# Reading a minibinder interface, mutation by mutation

The target is a DJ-1/PfpI domain-containing protein from Pseudomonas: MSRIAAVSTTTSLLPKDMLDIVSFWRQAGHETCMFLCDDQAPLAHIDPVEFDALVVLGSSDTLCPLGYNESLWNSVQGFDAIKKTVAGIGTGALVLAHAGLLVGKRATCNPTPAVIADLKLHGALYSNESPVVAGWIVTATRGGTHSFAEAVLDNLAAAKAPRFHLQGATQ

The starting design is a 72-residue minibinder: SNLTTEEKIAKLKELIDAPDDVVEFMKELPDDFLQFMLDELDKMSDEEIERVREQGAFQFIFIAVHKFVKSQ

The predicted pose of the binder on its target:
């Protein structure tokens, strides 16, 4: 079973939504560890070797408070670099965008004009659907908590599929 | 425990000085999480509880989510 790292702030999803997501993943047999990310405190180390997925559970409703956190950027970039599941819900999608993960990829976020414009400014192909899956990357609107949680598990299951043909082609 | 969910919420409201809007949020939380918060408060001194009241009830609940997830 997989190990999921979830990053939250005090302005993340409501407590009920966070408890529901964690409960859903754990009932499916996955370990889930939560990490608190504060604007003024360094993010705890989130090693892409130790976790199968990194999930950003949103940030403040204002533009980019977590988007300027270099430690969080390095963490999501680390998962992207080794093609492990990386996801963002609501303004958590902006973290992925600001870290450069969404260039040329379909993505979604909270559907306000300023947030959509920021996502597009960072190279994303905005979709009015939720969740949106682009390879190992999952984005969703804040209101789509359950479908987001399901899409993360589906992505993890797809990442564990055998890849012998791809490995053979590169040898 | 022997408390109802409503009794747990009432006890939490008093302990963390929760305003009415936070009490409404607590009504949506699972019973086992409400009990976890009571257990955490039972470990605290009067001074620690006063600091929780000063920081605010919502912040206590939010931090408690992280502790609960870690404990499970």
């Amino acid at each position: 079973m997989s190990r999921i790292a979830a990053v939250s702030t005090t302005t993340s999803l409501l407590p009920k939504d966070m408890l529901d997501i964690v409960s859903f993943w754990r009932q499916a047999g996955h370990e889930t560890c939560m990490f608190l990310c504060d604007d003024q405190a360094p993010l705890a180390h989130i090693d892409p070797v130790e976790f199968d997925a990194l999930v950003v559970l949103g940030s403040s409703d204002t533009l980019c408070p977590l988007g300027y956190n270099e430690s969080l950027w390095n963490s999501v970039q680390g998962f992207d670099a080794i093609k492990k599941t990386v996801a963002g819900i609501g303004t958590g999608a902006l973290v992925l965008a600001h870290a450069g993960l969404l260039v040329g990829k379909r993505a979604t976020c909270n559907p306000t004009p300023a947030v959509i414009a920021d996502l597009k400014l960072h190279g994303a192909l905005y979709s009015n659907e939720s969740p949106v899956v682009a390879g190992w990357i999952v984005t969703a609107t804040r209101g789509g908590t359950h479908s987001f949680a399901e899409a993360v598990l589906d992505n993890l299951a797809a990442a564990k599929a055998p890849r012998f043909h791809l490995q053979g082609a590169t040898q | 425990s022997n408390l109802t969910t409503e009794e747990k919420i009432a006890k939490l409201k008093e302990l963390i000085d929760a305003p009415d809007d936070v009490v409404e949020f607590m009504k949506e939380l699972p019973d086992d999480f409400l009990q976890f918060m009571l257990d955490e408060l039972d470990k605290m001194s009067d001074e620690e509880i006063e600091r929780v009241r000063e920081q605010g009830a919502f912040q206590f609940i939010f931090i408690a989510v992280h502790k609960f997830v870690k404990s499970q």

The site on the target comprises a loop from T9 to L14, a helical surface bearing P15, K16, M18, L19, V22 and R26, and a strand from T32 to L36. The binder meets this largely nonpolar patch with its fifth helix (F58, I61, F62, V65, H66, F68 and V69) and with E28, L29, P30 and F33, around the loop joining helices 2 and 3.

All structures and outcomes here are computed predictions, with no binding measurements behind them. Each trial mutates the current lead, initially the starting design, and is compared with it.

## 1. L29Y

Does L29Y impair binding to the target?

No; predicted binding is left about intact. Binder L29 lies in a loop against target P15 and K16, and tyrosine keeps both neighbours. The position appears to accept an aromatic ring without profiting from it, so the starting design stays.

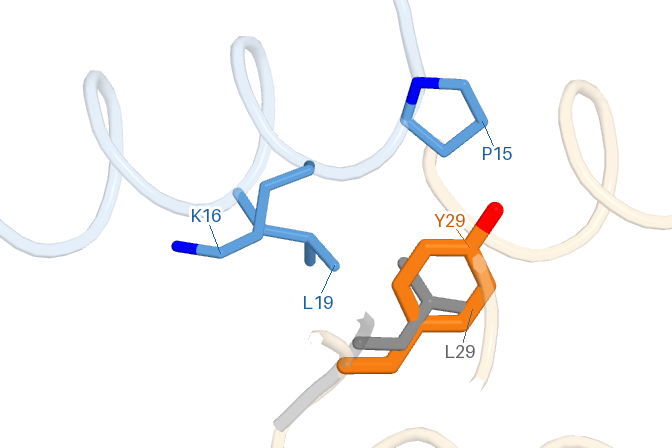
L29Y beside target P15, K16 and L19, with the old side chain gray, the new one orange and target residues blue. Only one of the repeated predictions is pictured each time, with dashes for its possible hydrogen bonds; the description keeps to bonds found in a majority of the models.

## 2. I61T + H66M + F68P

What does I61T + H66M + F68P do to binding?

It is predicted to impair binding severely. In the current lead, these helix 5 residues span the site: I61 touches target P15, F68 touches L19, and H66 rests on M34 and L36 while hydrogen-bonding to S8. The variant cannot be placed reliably, so its contacts are unknown. Proline may disrupt the helix, but no mutation can be singled out, and none is kept.

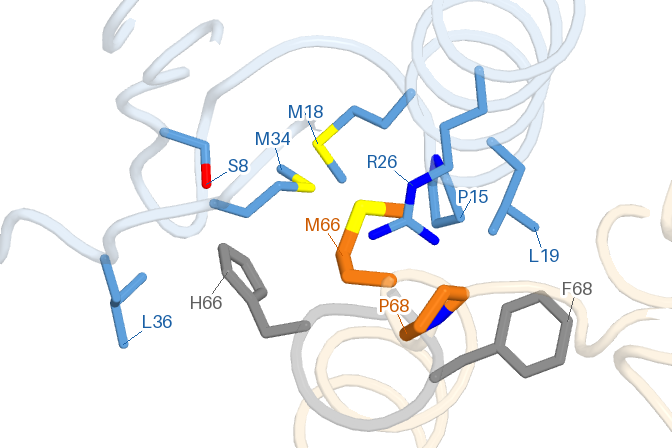
H66M + F68P, with the variant laid onto the earlier design's pose, near target S8, L19, M34 and L36.

## 3. L29F + F62L + V69L

What consequence does L29F + F62L + V69L have for binding?

Essentially none, in the prediction. Binder F29 keeps target P15 and K16. On helix 5, F62L retains target T10 but trades T9, M18 and L36 for T11 and P15. V69L adds target M18 and L19 to V22 and M34, preserving a backbone hydrogen bond to R26. These nonpolar swaps may each be harmless or may offset one another. The current lead stands.

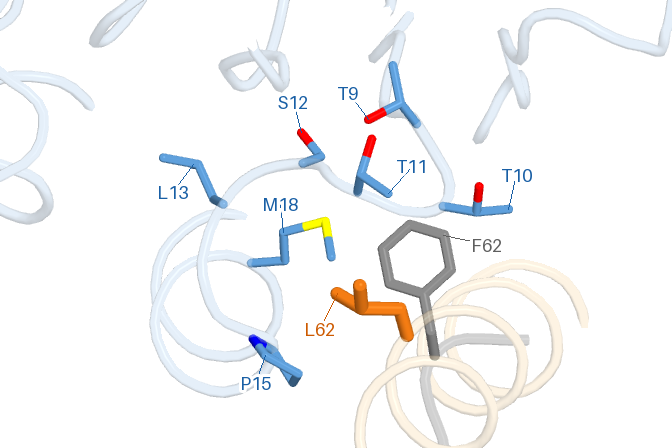
F62L among target T9, T10, T11, P15 and M18.

## 4. E28W

Is E28W a mutation one would regret ordering?

Probably; predicted binding gets worse. Binder E28, on helix 2, lies against target K16, whereas the tryptophan variant has no dependable placement. Losing a negative charge beside lysine is a plausible cause, though only an inference. E28 stays.

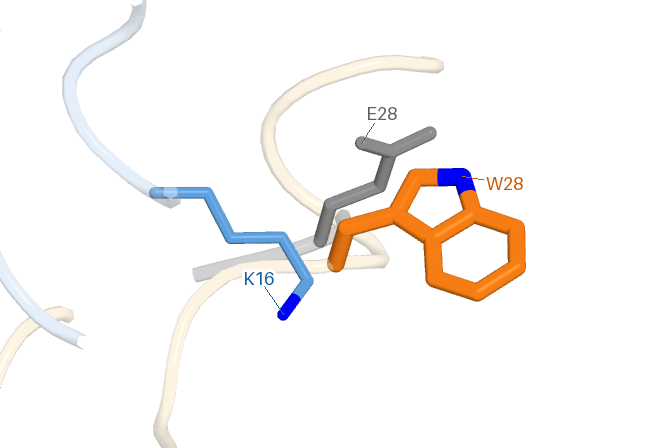
E28W beside target K16.

## 5. K70N

Does K70N improve complementarity with the target?

Yes, predicted binding improves greatly. Binder K70, on helix 5, has no consistent partner on the target. Asparagine settles against target M34 and hydrogen-bonds to its backbone. A short amide seems well suited to the exposed backbone of a strand, where a long, flexible lysine is harder to hold in place. This variant becomes the current lead.

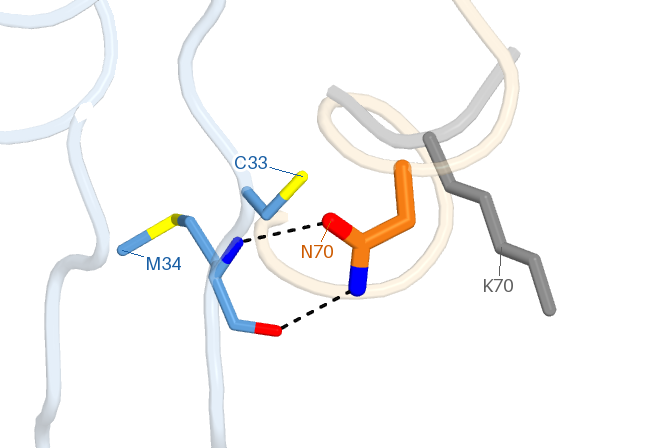
K70N beside target C33 and M34.

## 6. L29A

Does L29A impair binding?

Yes, modelled binding is badly impaired. Leucine reaches target P15 and K16, while alanine makes no lasting contact, and binder F62 also loses target S12. Since tyrosine is tolerated in trial 1, this loop position probably needs enough bulk to span the gap. L29 is retained.

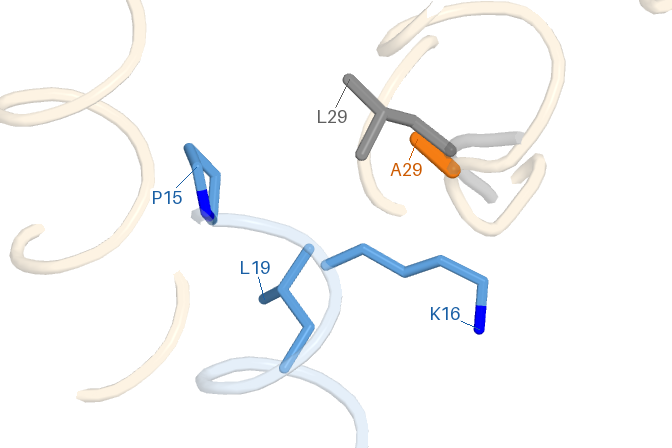
L29A near target P15, K16 and L19.

## 7. F62L + H66Y + F68V

How does F62L + H66Y + F68V affect binding?

It sharply reduces predicted binding. In the current lead, F62 covers target S8, T9, T10, S12, M18 and L36; leucine meets only T10 and P15. H66Y keeps target M34 and L36 and adds F35, but loses the hydrogen bond to S8. F68V leaves only a glancing contact with target L19.

Thinner packing along helix 5 may be responsible. F62L also appears in the neutral trial 3, in different company, so the blame cannot be apportioned. The set is dropped.

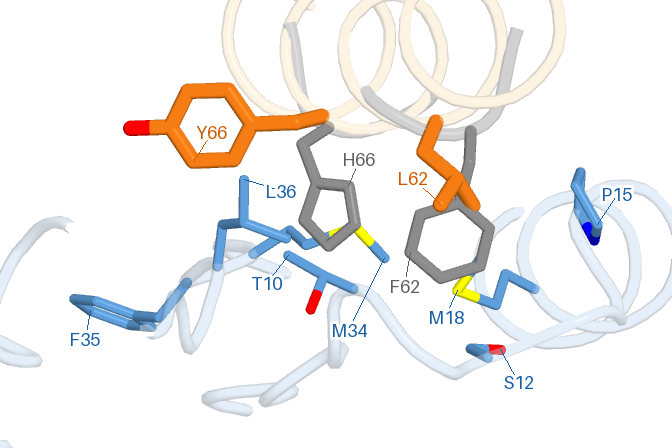
F62L + H66Y with target T10, P15, M34, F35 and L36.

## 8. E28R

What consequence does E28R have for binding?

Binding is expected to weaken. Arginine still touches target K16, but puts a positive charge beside another, and binder F62 loses target S12. Together with E28W, this suggests that the acidic side chain matters more than contact alone. Glutamate remains.

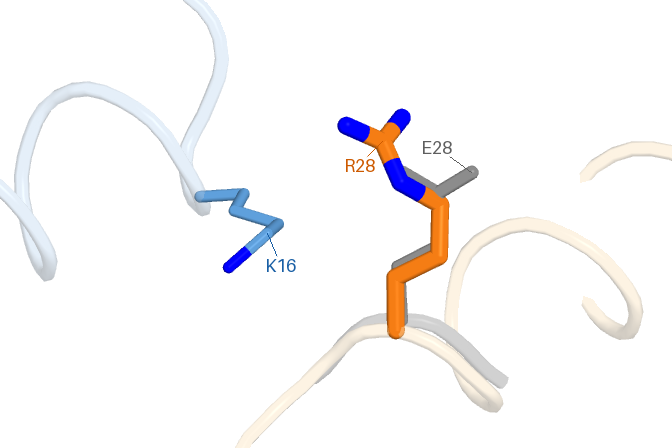
E28R beside target K16.

## 9. F25Q

Would ordering F25Q be a cause for regret?

No, it improves predicted binding. Binder F25, on helix 2, leans on target L14 and P15, which glutamine only grazes. The contacts do not explain the gain, although the large ring may be an awkward fit here. F25Q joins K70N in the current lead.

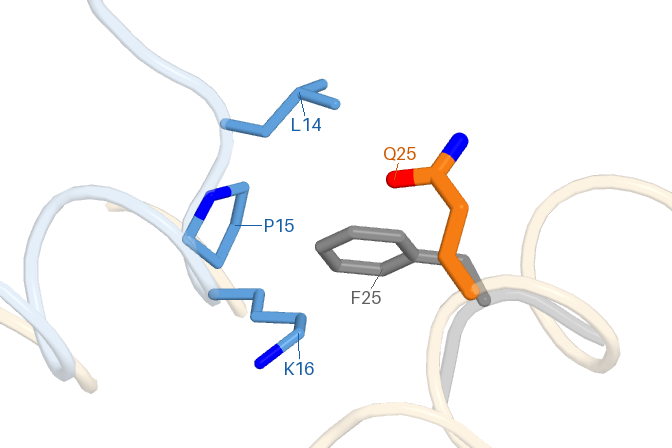
F25Q near target L14, P15 and K16.

## 10. Q59R

Does Q59R make the interface more complementary?

No, computed binding is about the same. Binder Q59, on helix 5, just brushes target T10. Arginine forms a salt bridge with target D38, and binder V65 gains target M34. The cost of ordering and partly desolvating arginine may cancel the attraction. The mutation is not kept.

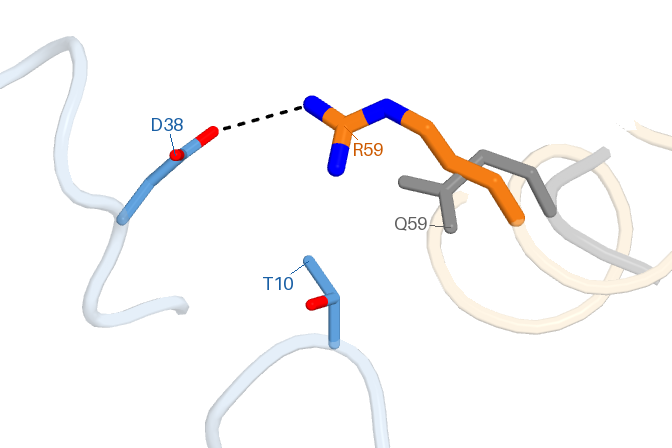
Q59R with target T10 and D38.

## 11. P30W + F33L + F58I

Does P30W + F33L + F58I impair binding?

Yes, heavily, according to the prediction. Binder P30 in the loop and F33 in helix 3 both touch target L19. Their replacements do too, with W30 also reaching S23. On helix 5, F58I gives up a steady contact with target P15. That loss, a looser loop without proline, or the missing ring at 33 could each contribute. The current lead is unchanged.

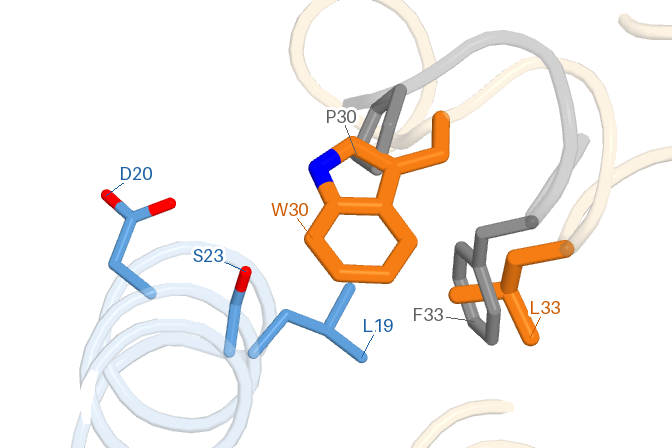
P30W + F33L near target L19, D20 and S23.

## 12. F58W

What does F58W do to binding?

It leaves predicted binding roughly unchanged. Tryptophan keeps phenylalanine's contact with target P15, adds L14 and hydrogen-bonds to the backbone of T10. Binder Q25 also settles against target L14. The extra contacts bring no evident benefit, perhaps because accommodating the larger ring has its own cost. F58 stays in the current lead.

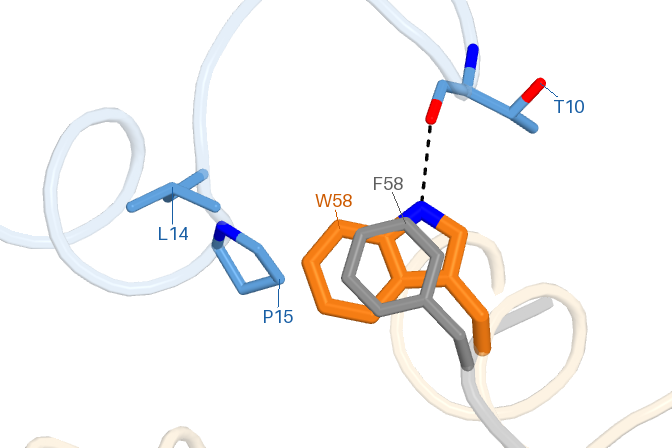
F58W beside target T10, L14 and P15.

## 13. N70V

What follows for binding from N70V?

Modelled binding becomes much weaker. Valine loses both the contact with target M34 and the hydrogen bond to its backbone, and a new contact between binder Q25 and target L14 does not compensate. Valine is similar in size to asparagine but nonpolar, which supports the idea that the amide accounts for the gain in trial 5. N70 is retained.

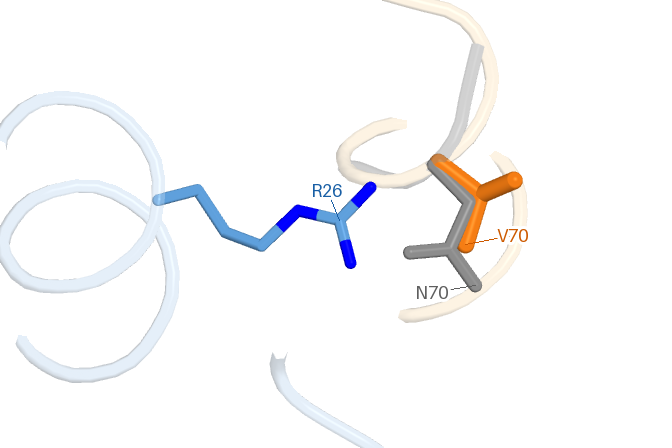
N70V, with the old binder laid onto the new pose and target R26 drawn.

## 14. Q59H

Would one regret ordering Q59H?

Not really; predicted binding hardly moves. Like glutamine, histidine only skims target T10. Taken with Q59R, this suggests that binder position 59 is peripheral and accepts several polar side chains. The current lead stands.

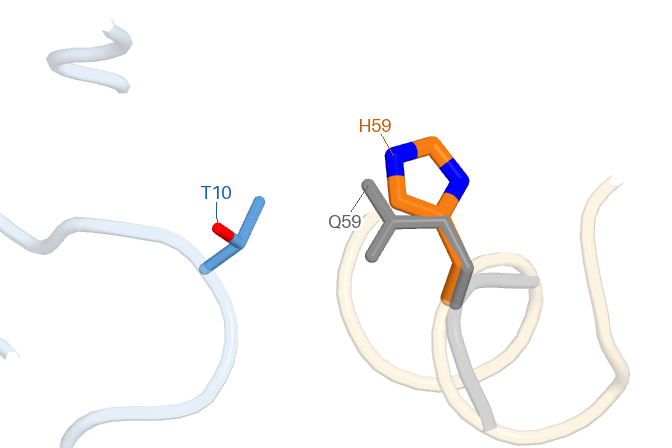
Q59H beside target T10.

## 15. F33I

Does F33I improve the fit to the target?

No, predicted binding worsens greatly. Isoleucine still touches target L19, but contacts disappear along helix 5: binder F62 loses target L36, and binder V65 and F68 both lose L19. The ring on helix 3 may therefore help position helix 5 as well as covering L19 itself. F33 stays.

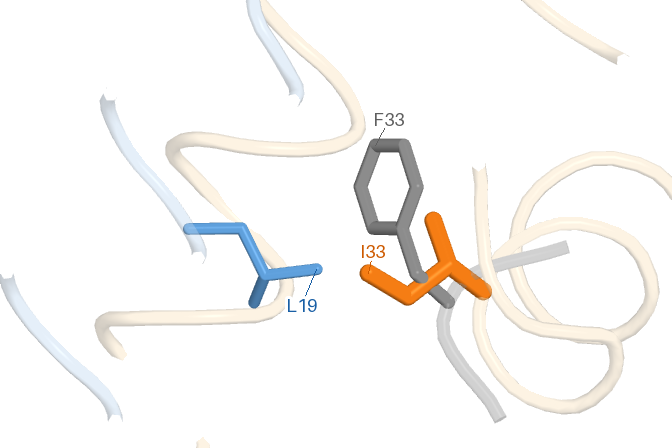
F33I beside target L19.

## 16. F33S

Is binding impaired by F33S?

Yes, the predicted loss is large. Small, polar serine scarcely reaches target L19, which phenylalanine covers. Binder F62 again loses target L36, although binder H66 gains M18. With both serine and isoleucine faring poorly, the position seems to need the ring's size and shape as well as its hydrophobicity. The mutation is dropped.

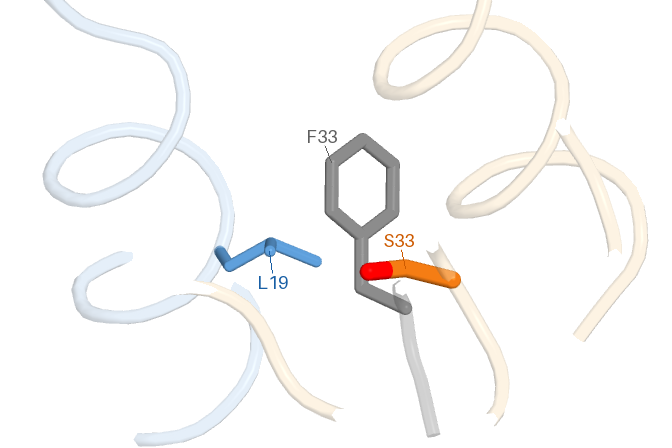
F33S beside target L19.

## 17. Q25V + F58M + F62Y

What does Q25V + F58M + F62Y do to binding?

It enhances predicted binding. Binder V25 sits against target P15, where glutamine only grazes L14 and P15, and M58 preserves phenylalanine's contact with P15. F62Y keeps target T10 and M18, gives up S8, T9 and L36, and gains P15 along with hydrogen bonds to the backbone of S12 and L13.

Tyrosine's hydroxyl plausibly anchors the ring to the target loop, but no trial separates its effect from the others. All three mutations enter the current lead.

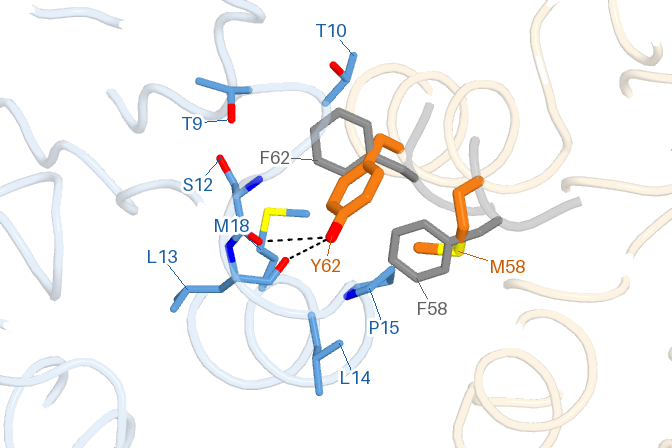
F62Y + F58M among target T10, S12, L13, P15 and M18.

## 18. V69F

What consequence does V69F have for binding?

Binding is predicted to become far weaker. Phenylalanine keeps valine's contacts with target V22 and M34 and the backbone hydrogen bond to R26, while also pressing against L19 and R26. Binder Y62 gains a packing contact with target L13, but binder V65 loses M34. Leucine is tolerated here within trial 3, so the larger, rigid ring may crowd the site and shift helix 5. V69 is retained.

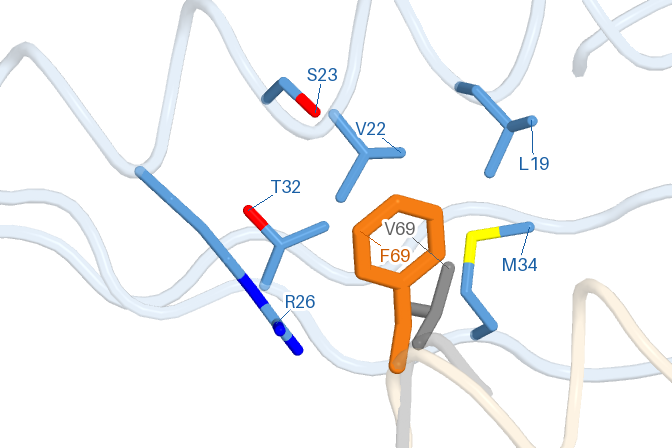
V69F among target L19, V22, R26 and M34.

## What this target wants from a binder

The best design comes from trial 17. It carries F25V + F58M + F62Y + K70N relative to the start and is predicted to bind far better, with a confidently modelled interface.

Its sequence is: SNLTTEEKIAKLKELIDAPDDVVEVMKELPDDFLQFMLDELDKMSDEEIERVREQGAMQFIYIAVHKFVNSQ

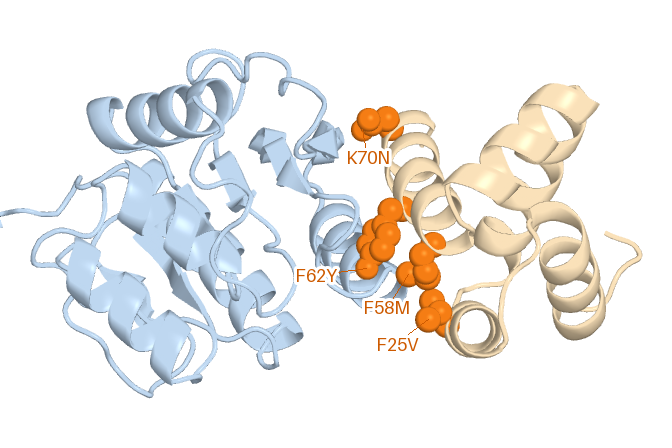
The whole final complex, with the target pale blue, the binder pale orange and the side chains that differ from the start as orange spheres.

The predictions favor a nonpolar surface wrapped around target P15 and L19. Binder V25, L29, M58, I61 and Y62 gather around P15, while P30, F33 and F68 cover L19 and V65 spans both. Single mutations argue most clearly for bulk at 29 and phenylalanine at 33. Positions 30, 61, 62, 66 and 68 change only in combinations, and 65 is never varied, so their individual needs are less certain.

Around that core, the predictions favor polar groups that meet the target's backbone. Asparagine at binder position 70, bonded to target M34, is the best-supported example. In the final design, binder H66 also bonds to that residue's backbone, and Y62 to the backbone of target S12 and L13. Glutamate is preferred at binder position 28, beside target K16, whereas 59 is permissive and 58 accepts several large nonpolar side chains.

The changes to avoid in the binder, on these predictions, are shrinking 29 or 33, removing the acid at 28 or the amide at 70, and placing phenylalanine at 25 or 69. Proline within helix 5 is also suspect. Added contacts alone are a poor guide: Q59R, F58W and V69F all make new ones without improving predicted binding.